Student: The target is a VHS domain protein from Rhabditida: MGLFGDSASPFDEYIEKVTAEHLTAENWAMILDVCDRVNSDPRAPKNALLSIRKRLNHRDPHVVLLALSVLDSCWSNCGPAFRKEVSSASFISELQSKAVHVSRFAVFFQSFYLSCG

The starting nanobody, numbered sequentially along its chain, is: QVQLQESGGGLVQAGGSLRLSCAASGSTNSKNARGWYRQAPGKLRELVAAISQGGNTKYADSVKGRFTISRDNAKNTVYLQMNSLKAEDTAVYYCNAYVGVGGRGYDYWGQGTQVTVSS

This is the structural model for those sequences.
């Protein structure tokens, strides 16, 4: 009941649109626009990640795959501020936990956190 | 309110080059992200290239090193330079723009331009 008020993010509506269940493929124009908006506000990296995390927890695998594409794009394009948020111990642990059970998270984790090492 | 018009498609021999253009008309903003997608018969529409307002790009793996997306803000036009063309590049190419603020924008698509690569 209070969940939406406490965890609301200005990115929620936008991230939901770019990860909508009815999309058959990524809309890269919209995804890259997310990246530009993340780069425009010092609070945006944390808020965008909050919104992306909600979609990563969605039960529909198509939504999760789209959210991984958004996360990947933001990692690549949103500079050190976003990468710092994604590199937090709590987020890495959350993603590792998902990677044990879901192969698409394992592939993402390998490519982003282990490829450099 | 916004119209996207592709041009520059046609028939070209393998190994050749072609430059596609996507002109926007109406009250579009050249600052929005733009993209090129393609669809061959019997296949799903796929990304070719996209470019953000901030200059970030995304290319499909199959076109990296051969295709280049660019834009001319003065002409409100986005280009796709296609080099070393292959038969597998044959498709209808569509340009796309997302115009709006936050989650309340609209997707705009052009009508498409045919590219046919002959051997």
């Amino acid at each position: 009941m209070g969940l939406f008020g406490d965890s609301a993010s200005p990115f929620d509506e936008y991230i939901e649109k770019v990860t909508a269940e009815h999309l058959t493929a990524e809309n890269w124009a919209m995804i890259l626009d997310v990246c530009d908006r993340v780069n425009s506000d010092p609070r945006a990296p944390k808020n965008a990640l909050l919104s992306i995390r909600k979609r990563l927890n969605h039960r529909d695998p198509h939504v999760v795959l789209l959210a991984l594409s958004v996360l990947d794009s933001c990692w690549s394009n949103c500079g050190p501020a976003f990468r710092k948020e994604v590199s937090s111990a709590s987020f890495i642990s959350e993603l590792q936990s998902k990677a044990v059970h879901v192969s698409r998270f394992a592939v993402f984790f390998q490519s982003f956190y282990l490829s450099c090492g | 309110q916004v119209q996207l018009q592709e041009s520059g498609g046609g028939l070209v021999q393998a190994g050749g080059s072609l430059r596609l253009s996507c002109a926007a008309s109406g009250s579009t903003n050249s600052k929005n992200a733009r993209g090129w997608y393609r669809q061959a018969p019997g296949k799903l529409r796929e990304l070719v290239a996209a470019i953000s307002q901030g200059g970030n790009t995304k290319y499909a793996d199959s076109v990296k090193g051969r295709f280049t997306i660019s834009r001319d803000n003065a002409k409100n036009t986005v280009y796709l330079q296609m080099n070393s063309l292959k038969a597998e590049d044959t498709a209808v190419y569509y340009c796309n723009a997302y115009v709006g603020v936050g989650g309340r924008g609209y997707d705009y698509w052009g009508q498409g331009t045919q590219v046919t690569v002959s051997s």

Tutor: All structures and binding effects here are inferred by computation, not measured.

Student: What does S52H, in CDR2, do to the binder's affinity for the target?

Tutor: It lowers predicted affinity sharply. Binder Ser52 rests against target Leu32 and hydrogen bonds to target Asp36. With histidine, no reliable bound arrangement emerges, perhaps because the ring cannot fit where the small hydroxyl does.

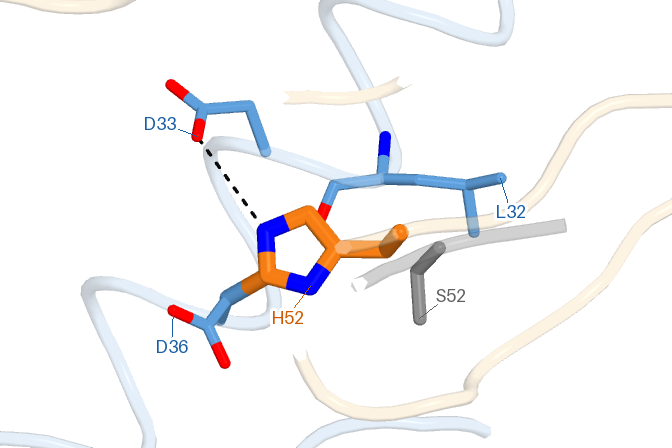
S52H beside target Leu32, Asp33 and Asp36, with the old side chain gray, the new one orange and target residues blue. Dashes in these pictures mark polar contacts in a single prediction; a bond that most other predictions lack is treated as absent in the text.

Student: Does G102A, in CDR3, compromise binding relative to the running best?

Tutor: No, it is predicted to match the starting design. Glycine grazes target Tyr14 and Arg37, while alanine settles against Tyr14. That small contact brings no clear benefit, so glycine stays.

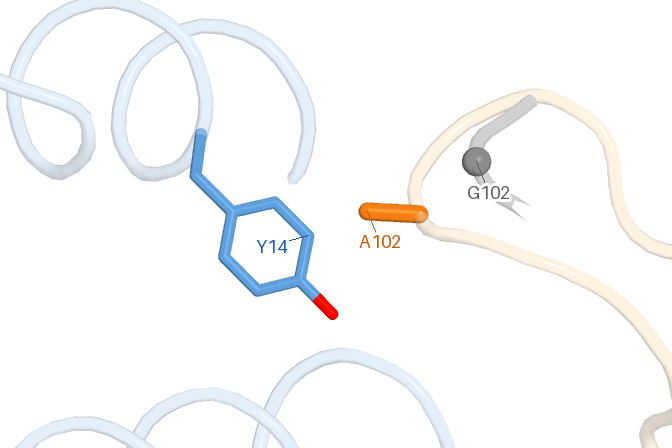
G102A beside target Tyr14, with the old binder laid onto the new pose.

Student: Could you estimate whether V101W, next door, strengthens, weakens or preserves binding?

Tutor: Strengthens, by this estimate. Valine only brushes target Arg37, whereas tryptophan lies against the target's Tyr14, Lys17 and Asp33. Its broad ring probably covers helical surface that valine cannot reach. V101W is carried forward.

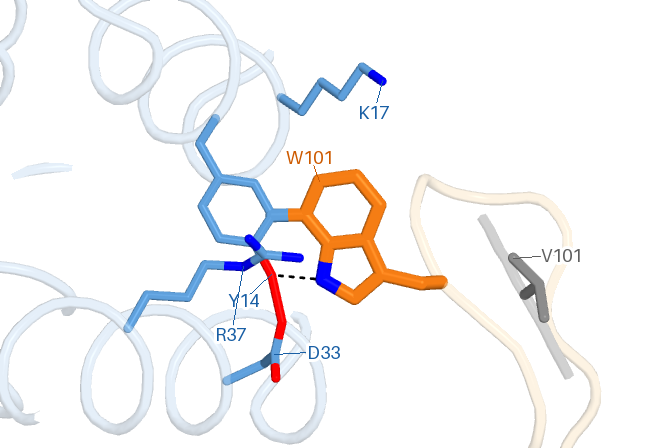
V101W among target Tyr14, Lys17, Asp33 and Arg37, with the old binder laid onto the new pose.

Student: What does I51F, in CDR2, do to affinity?

Tutor: It lowers predicted affinity. Both side chains hardly reach target Leu32, and binder Gly105 even gains a backbone hydrogen bond to target Lys17. The contacts don't explain the decline.

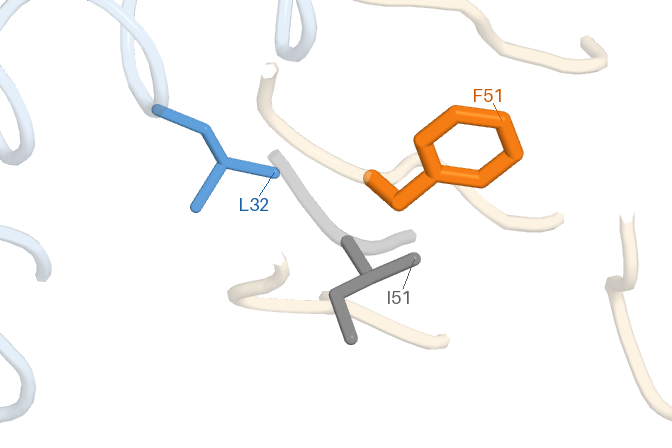
I51F near target Leu32.

Student: Does Y98N, in CDR3, compromise binding?

Tutor: No, modelled binding is about level. Tyrosine touches target Ala29 and Met30, and asparagine keeps only Ala29, so the Met30 contact seems dispensable in this variant. The running best retains tyrosine.

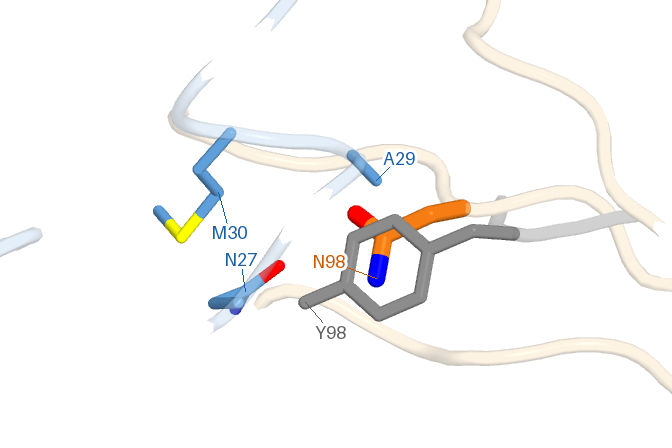
Y98N beside target Asn27, Ala29 and Met30.

Student: Would you expect S52I to strengthen, weaken or preserve binding?

Tutor: Weaken it greatly, by this prediction. Serine's contacts with target Leu32 and Asp36 give way to an uncertain placement of the whole binder. Isoleucine adds branched bulk and has no hydroxyl for Asp36, and either could matter.

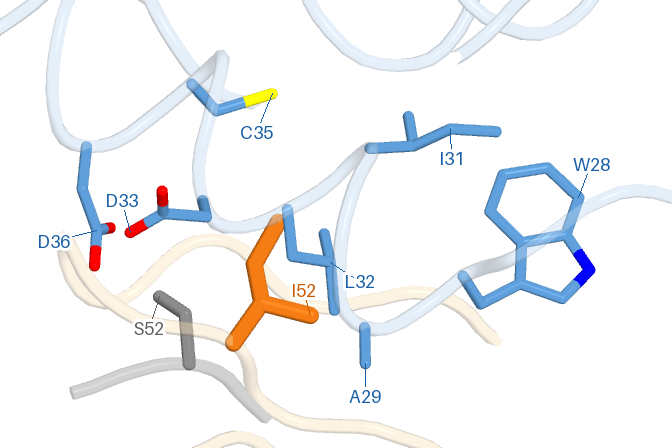
S52I laid onto the earlier pose, among target residues including Leu32, Asp33 and Asp36.

Student: What does G105D, in CDR3, do to affinity?

Tutor: It raises predicted affinity. In the running best, this glycine has no lasting target contact. Aspartate forms a salt bridge with target Lys17, and that pairing of opposite charges likely explains the gain. G105D is kept alongside V101W.

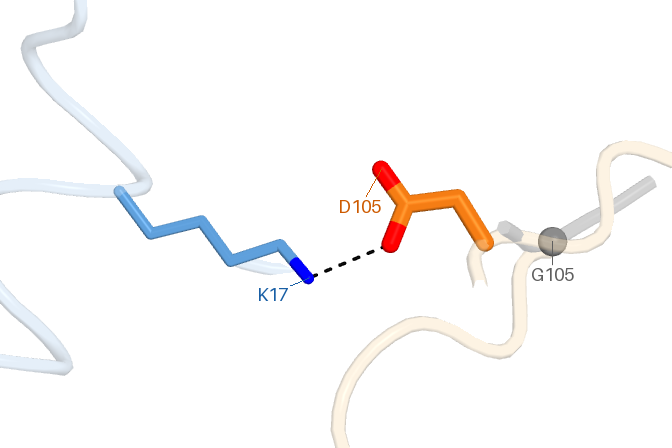
G105D beside target Lys17.

Student: Does G54K, in CDR2, compromise binding?

Tutor: Yes, it is predicted to. The backbone hydrogen bond to target Asp36 survives, and lysine also leans on that residue. However, binder Asn56 loses contact with target Cys35, and binder Trp101 with target Val18. Accommodating the long side chain may shift the binder.

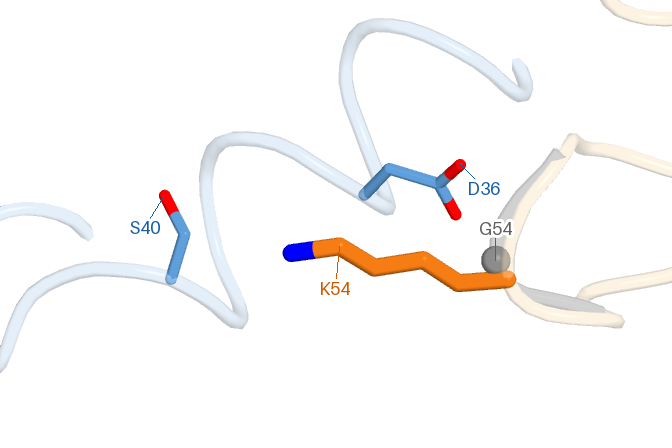
G54K beside target Asp36 and Ser40.

Student: What is your estimate for T57K, also in CDR2: stronger, weaker or preserved binding?

Tutor: Preserved, by this estimate. Either residue hydrogen bonds to target Asn77 through its own backbone, which may be why the replacement matters little. Threonine stays.

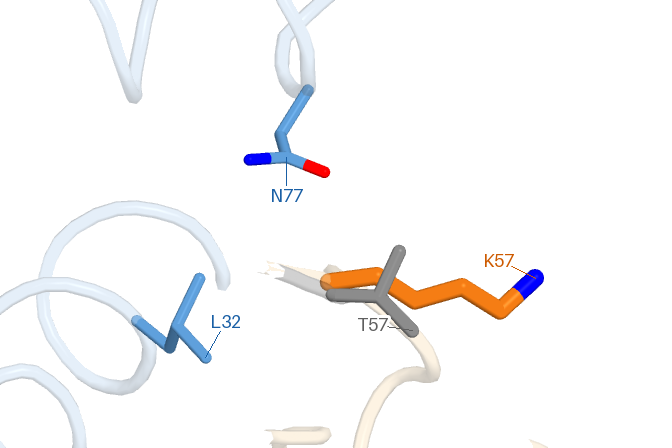
T57K near target Leu32 and Asn77.

Student: What does W101I do to affinity?

Tutor: It lowers computed affinity. In the running best, binder Trp101 spans the target's Tyr14, Lys17, Val18, Met30, Asp33 and Val34, and hydrogen bonds to Asp33. Isoleucine holds no stable contact, so being hydrophobic appears insufficient. A new hydrogen bond from binder Asn56 to target Asn39 doesn't make up the loss.

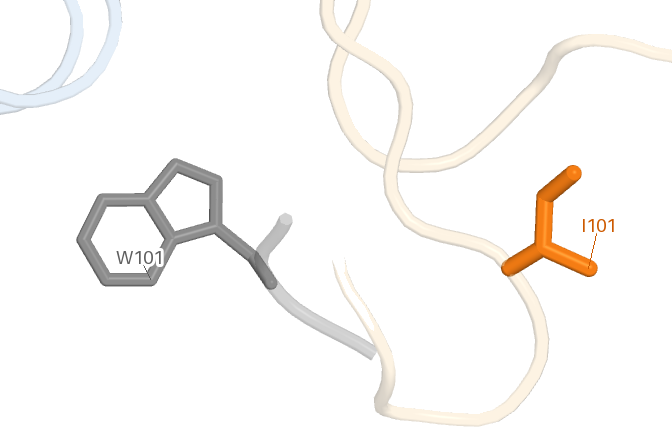
W101I with the old binder laid onto the new pose and no target residue near enough to draw.

Student: Does N56Y, in CDR2, compromise binding?

Tutor: Yes, severely, in the prediction. Asparagine touches target Cys35 and Asn77 and hydrogen bonds to target Asp36. Tyrosine still touches these but hydrogen bonds to target Asn39 instead. Binder Thr57 also loses its backbone bond to Asn77, and binder Lys58 its contact with target Leu32. The ring probably unsettles this stretch of the loop.

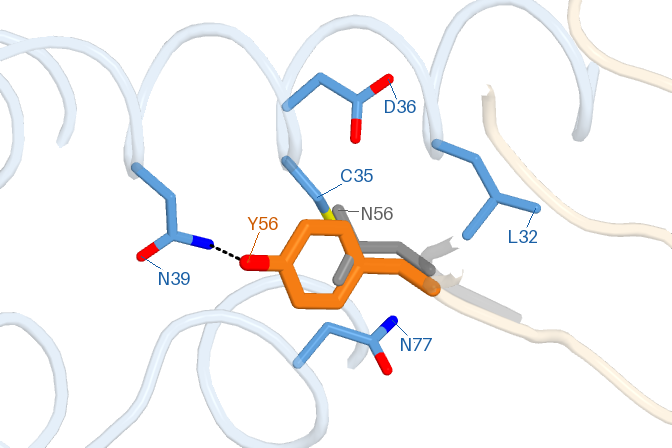
N56Y among target Leu32, Cys35, Asp36, Asn39 and Asn77.

Student: Could you estimate whether S52L strengthens, weakens or preserves binding?

Tutor: Weakens it greatly, by this estimate, leaving no dependable model of the complex. Leucine might seem a good partner for target Leu32, but it gives up serine's hydrogen bond to target Asp36 and probably needs too much room.

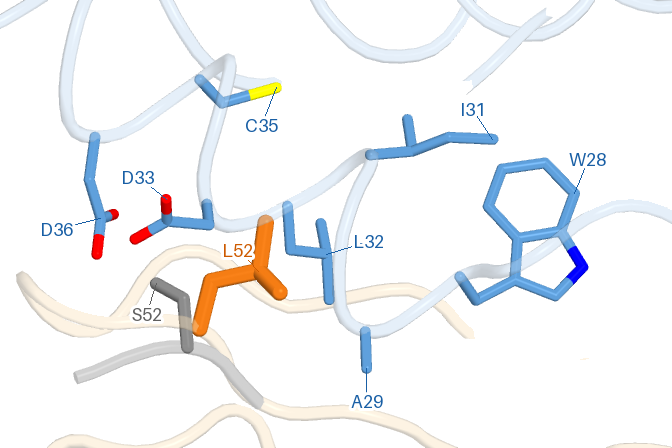
S52L laid onto the earlier pose, among target residues including Leu32, Asp33 and Asp36.

Student: What does I51T do to affinity?

Tutor: It lowers predicted affinity. The glancing contact with target Leu32 is unchanged and offers no explanation. Since both phenylalanine and threonine fare worse, binder Ile51 may help support the shape of CDR2.

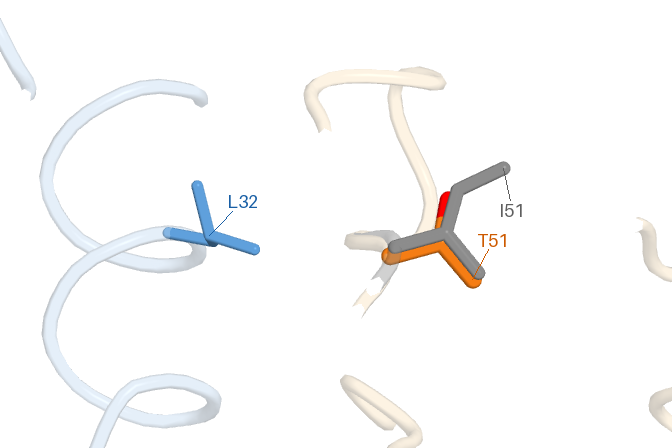
I51T near target Leu32.

Student: Does S52W compromise binding relative to the running best?

Tutor: Yes, predicted binding is far worse, and the binder cannot be placed with confidence. Histidine, isoleucine, leucine and tryptophan differ chemically but are all larger than serine, suggesting a tight space beside target Leu32 and Asp36.

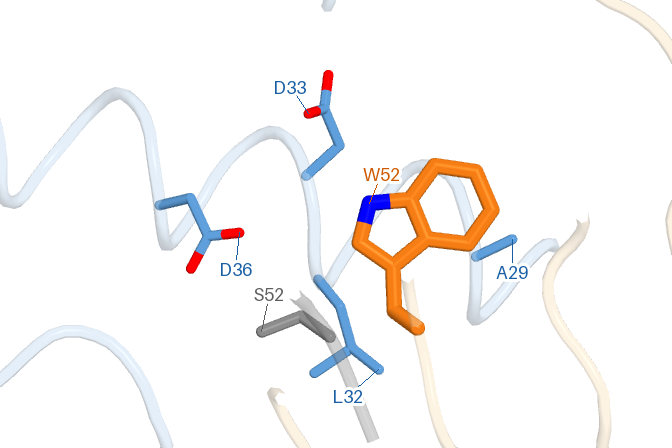
S52W among target Ala29, Leu32, Asp33 and Asp36.

Student: Would you expect Y98I to strengthen, weaken or preserve binding?

Tutor: Weaken it, by this prediction. Both residues meet target Asn27, Ala29 and Met30, so the contacts don't say why. Asparagine is tolerated in an earlier design, so isoleucine's branched shape or lack of polarity may matter more than losing the ring.

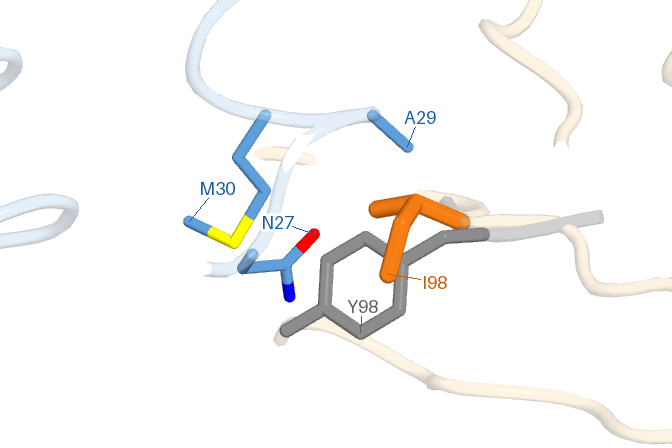
Y98I beside target Asn27, Ala29 and Met30.

Student: What does W101T do to affinity?

Tutor: It lowers modelled affinity. Tryptophan's broad packing and its hydrogen bond to target Asp33 disappear, and threonine makes no lasting contact. Like isoleucine, it seems too short to reach the helices.

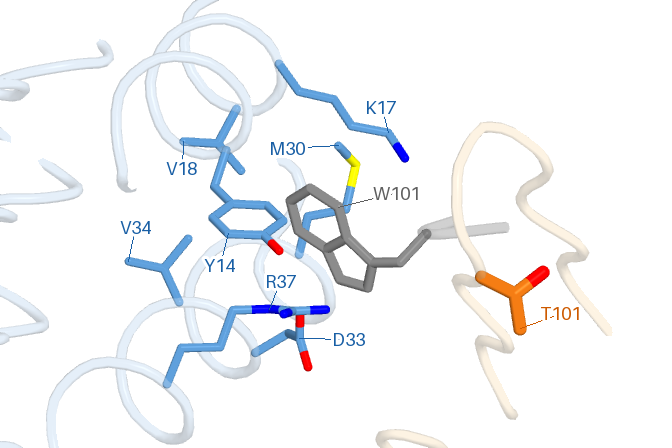
W101T with target Tyr14, Lys17, Val18, Met30, Asp33, Val34 and Arg37.

Student: Does A33S, in CDR1, compromise binding?

Tutor: No, it's a predicted improvement. Binder Ala33 simply rests on target Ala29. Serine keeps that contact, hydrogen bonds to Ala29's backbone, and bonds to target Asp33 through both side chain and backbone. The added hydroxyl apparently satisfies nearby polar groups with little extra bulk. A33S joins the running best.

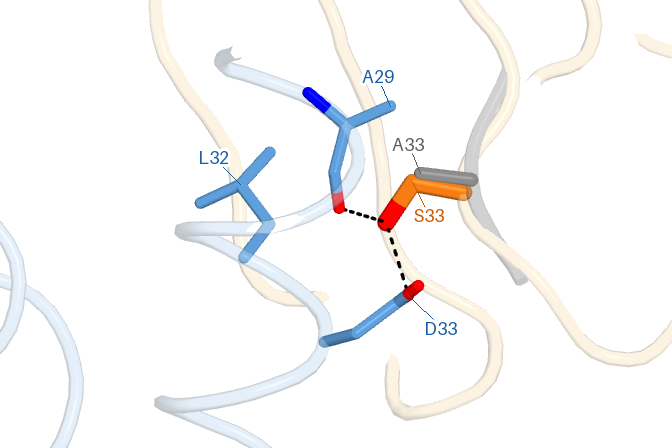
A33S beside target Ala29, Leu32 and Asp33.

Student: With that serine present, does W101I strengthen, weaken or preserve binding?

Tutor: Weakens, by this estimate. Tryptophan's packing, which here extends to target Arg37, is lost along with its hydrogen bond, and isoleucine finds no steady partner. Binder Ser33 also loses a hydrogen bond to target Asp33, suggesting that tryptophan helps seat CDR1 too.

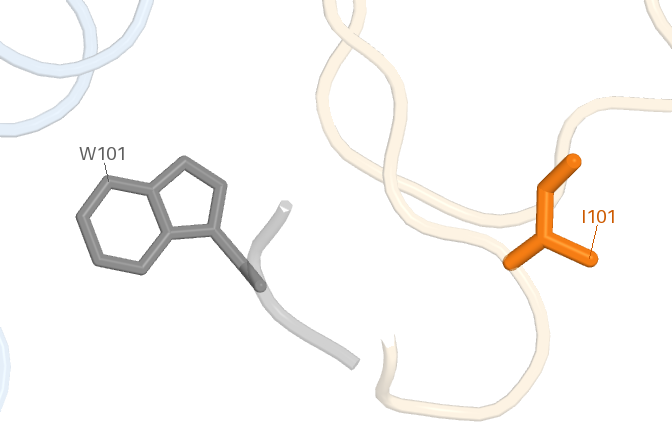
W101I in the serine-bearing binder, with the old binder laid onto the new pose and no target residue near enough to draw.

Student: Which design is best overall?

Tutor: The one carrying A33S, V101W and G105D. It is predicted to bind far better than the start, and its interface is modelled with confidence: QVQLQESGGGLVQAGGSLRLSCAASGSTNSKNSRGWYRQAPGKLRELVAAISQGGNTKYADSVKGRFTISRDNAKNTVYLQMNSLKAEDTAVYYCNAYVGWGGRDYDYWGQGTQVTVSS

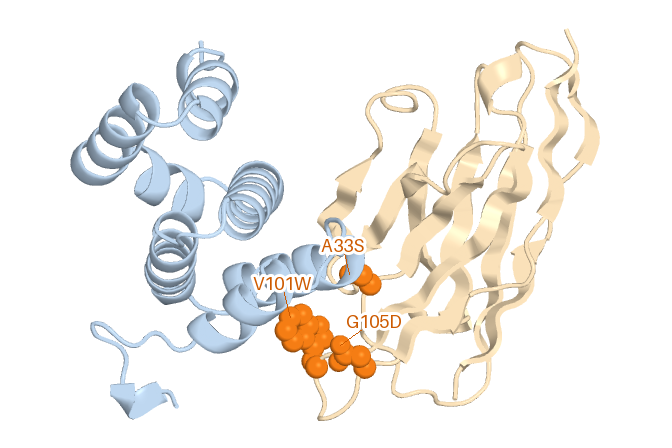
The final complex, with the target pale blue, the binder pale orange and the A33S, V101W and G105D side chains as orange spheres.

Student: What does this target want from a binder?

Tutor: In CDR3, the predictions favor tryptophan at 101, covering the target's helices and hydrogen bonding to its Asp33, and a negative charge at 105 facing target Lys17. In CDR1, they favor a small hydroxyl side chain at 33, bonding to target Ala29 and Asp33.

In CDR2, they favor compact residues around target Asp36, which takes hydrogen bonds from binder Ser52 and Asn56 and the backbones of binder Gln53 and Gly54. The binder's Leu47 and Lys58 rest against target Trp28, though no variant tests them.

The predictions argue against added bulk at binder positions 52, 54 and 56, short side chains at 101, isoleucine at 98, and phenylalanine or threonine at 51. They favor new contacts that leave the neighboring ones intact.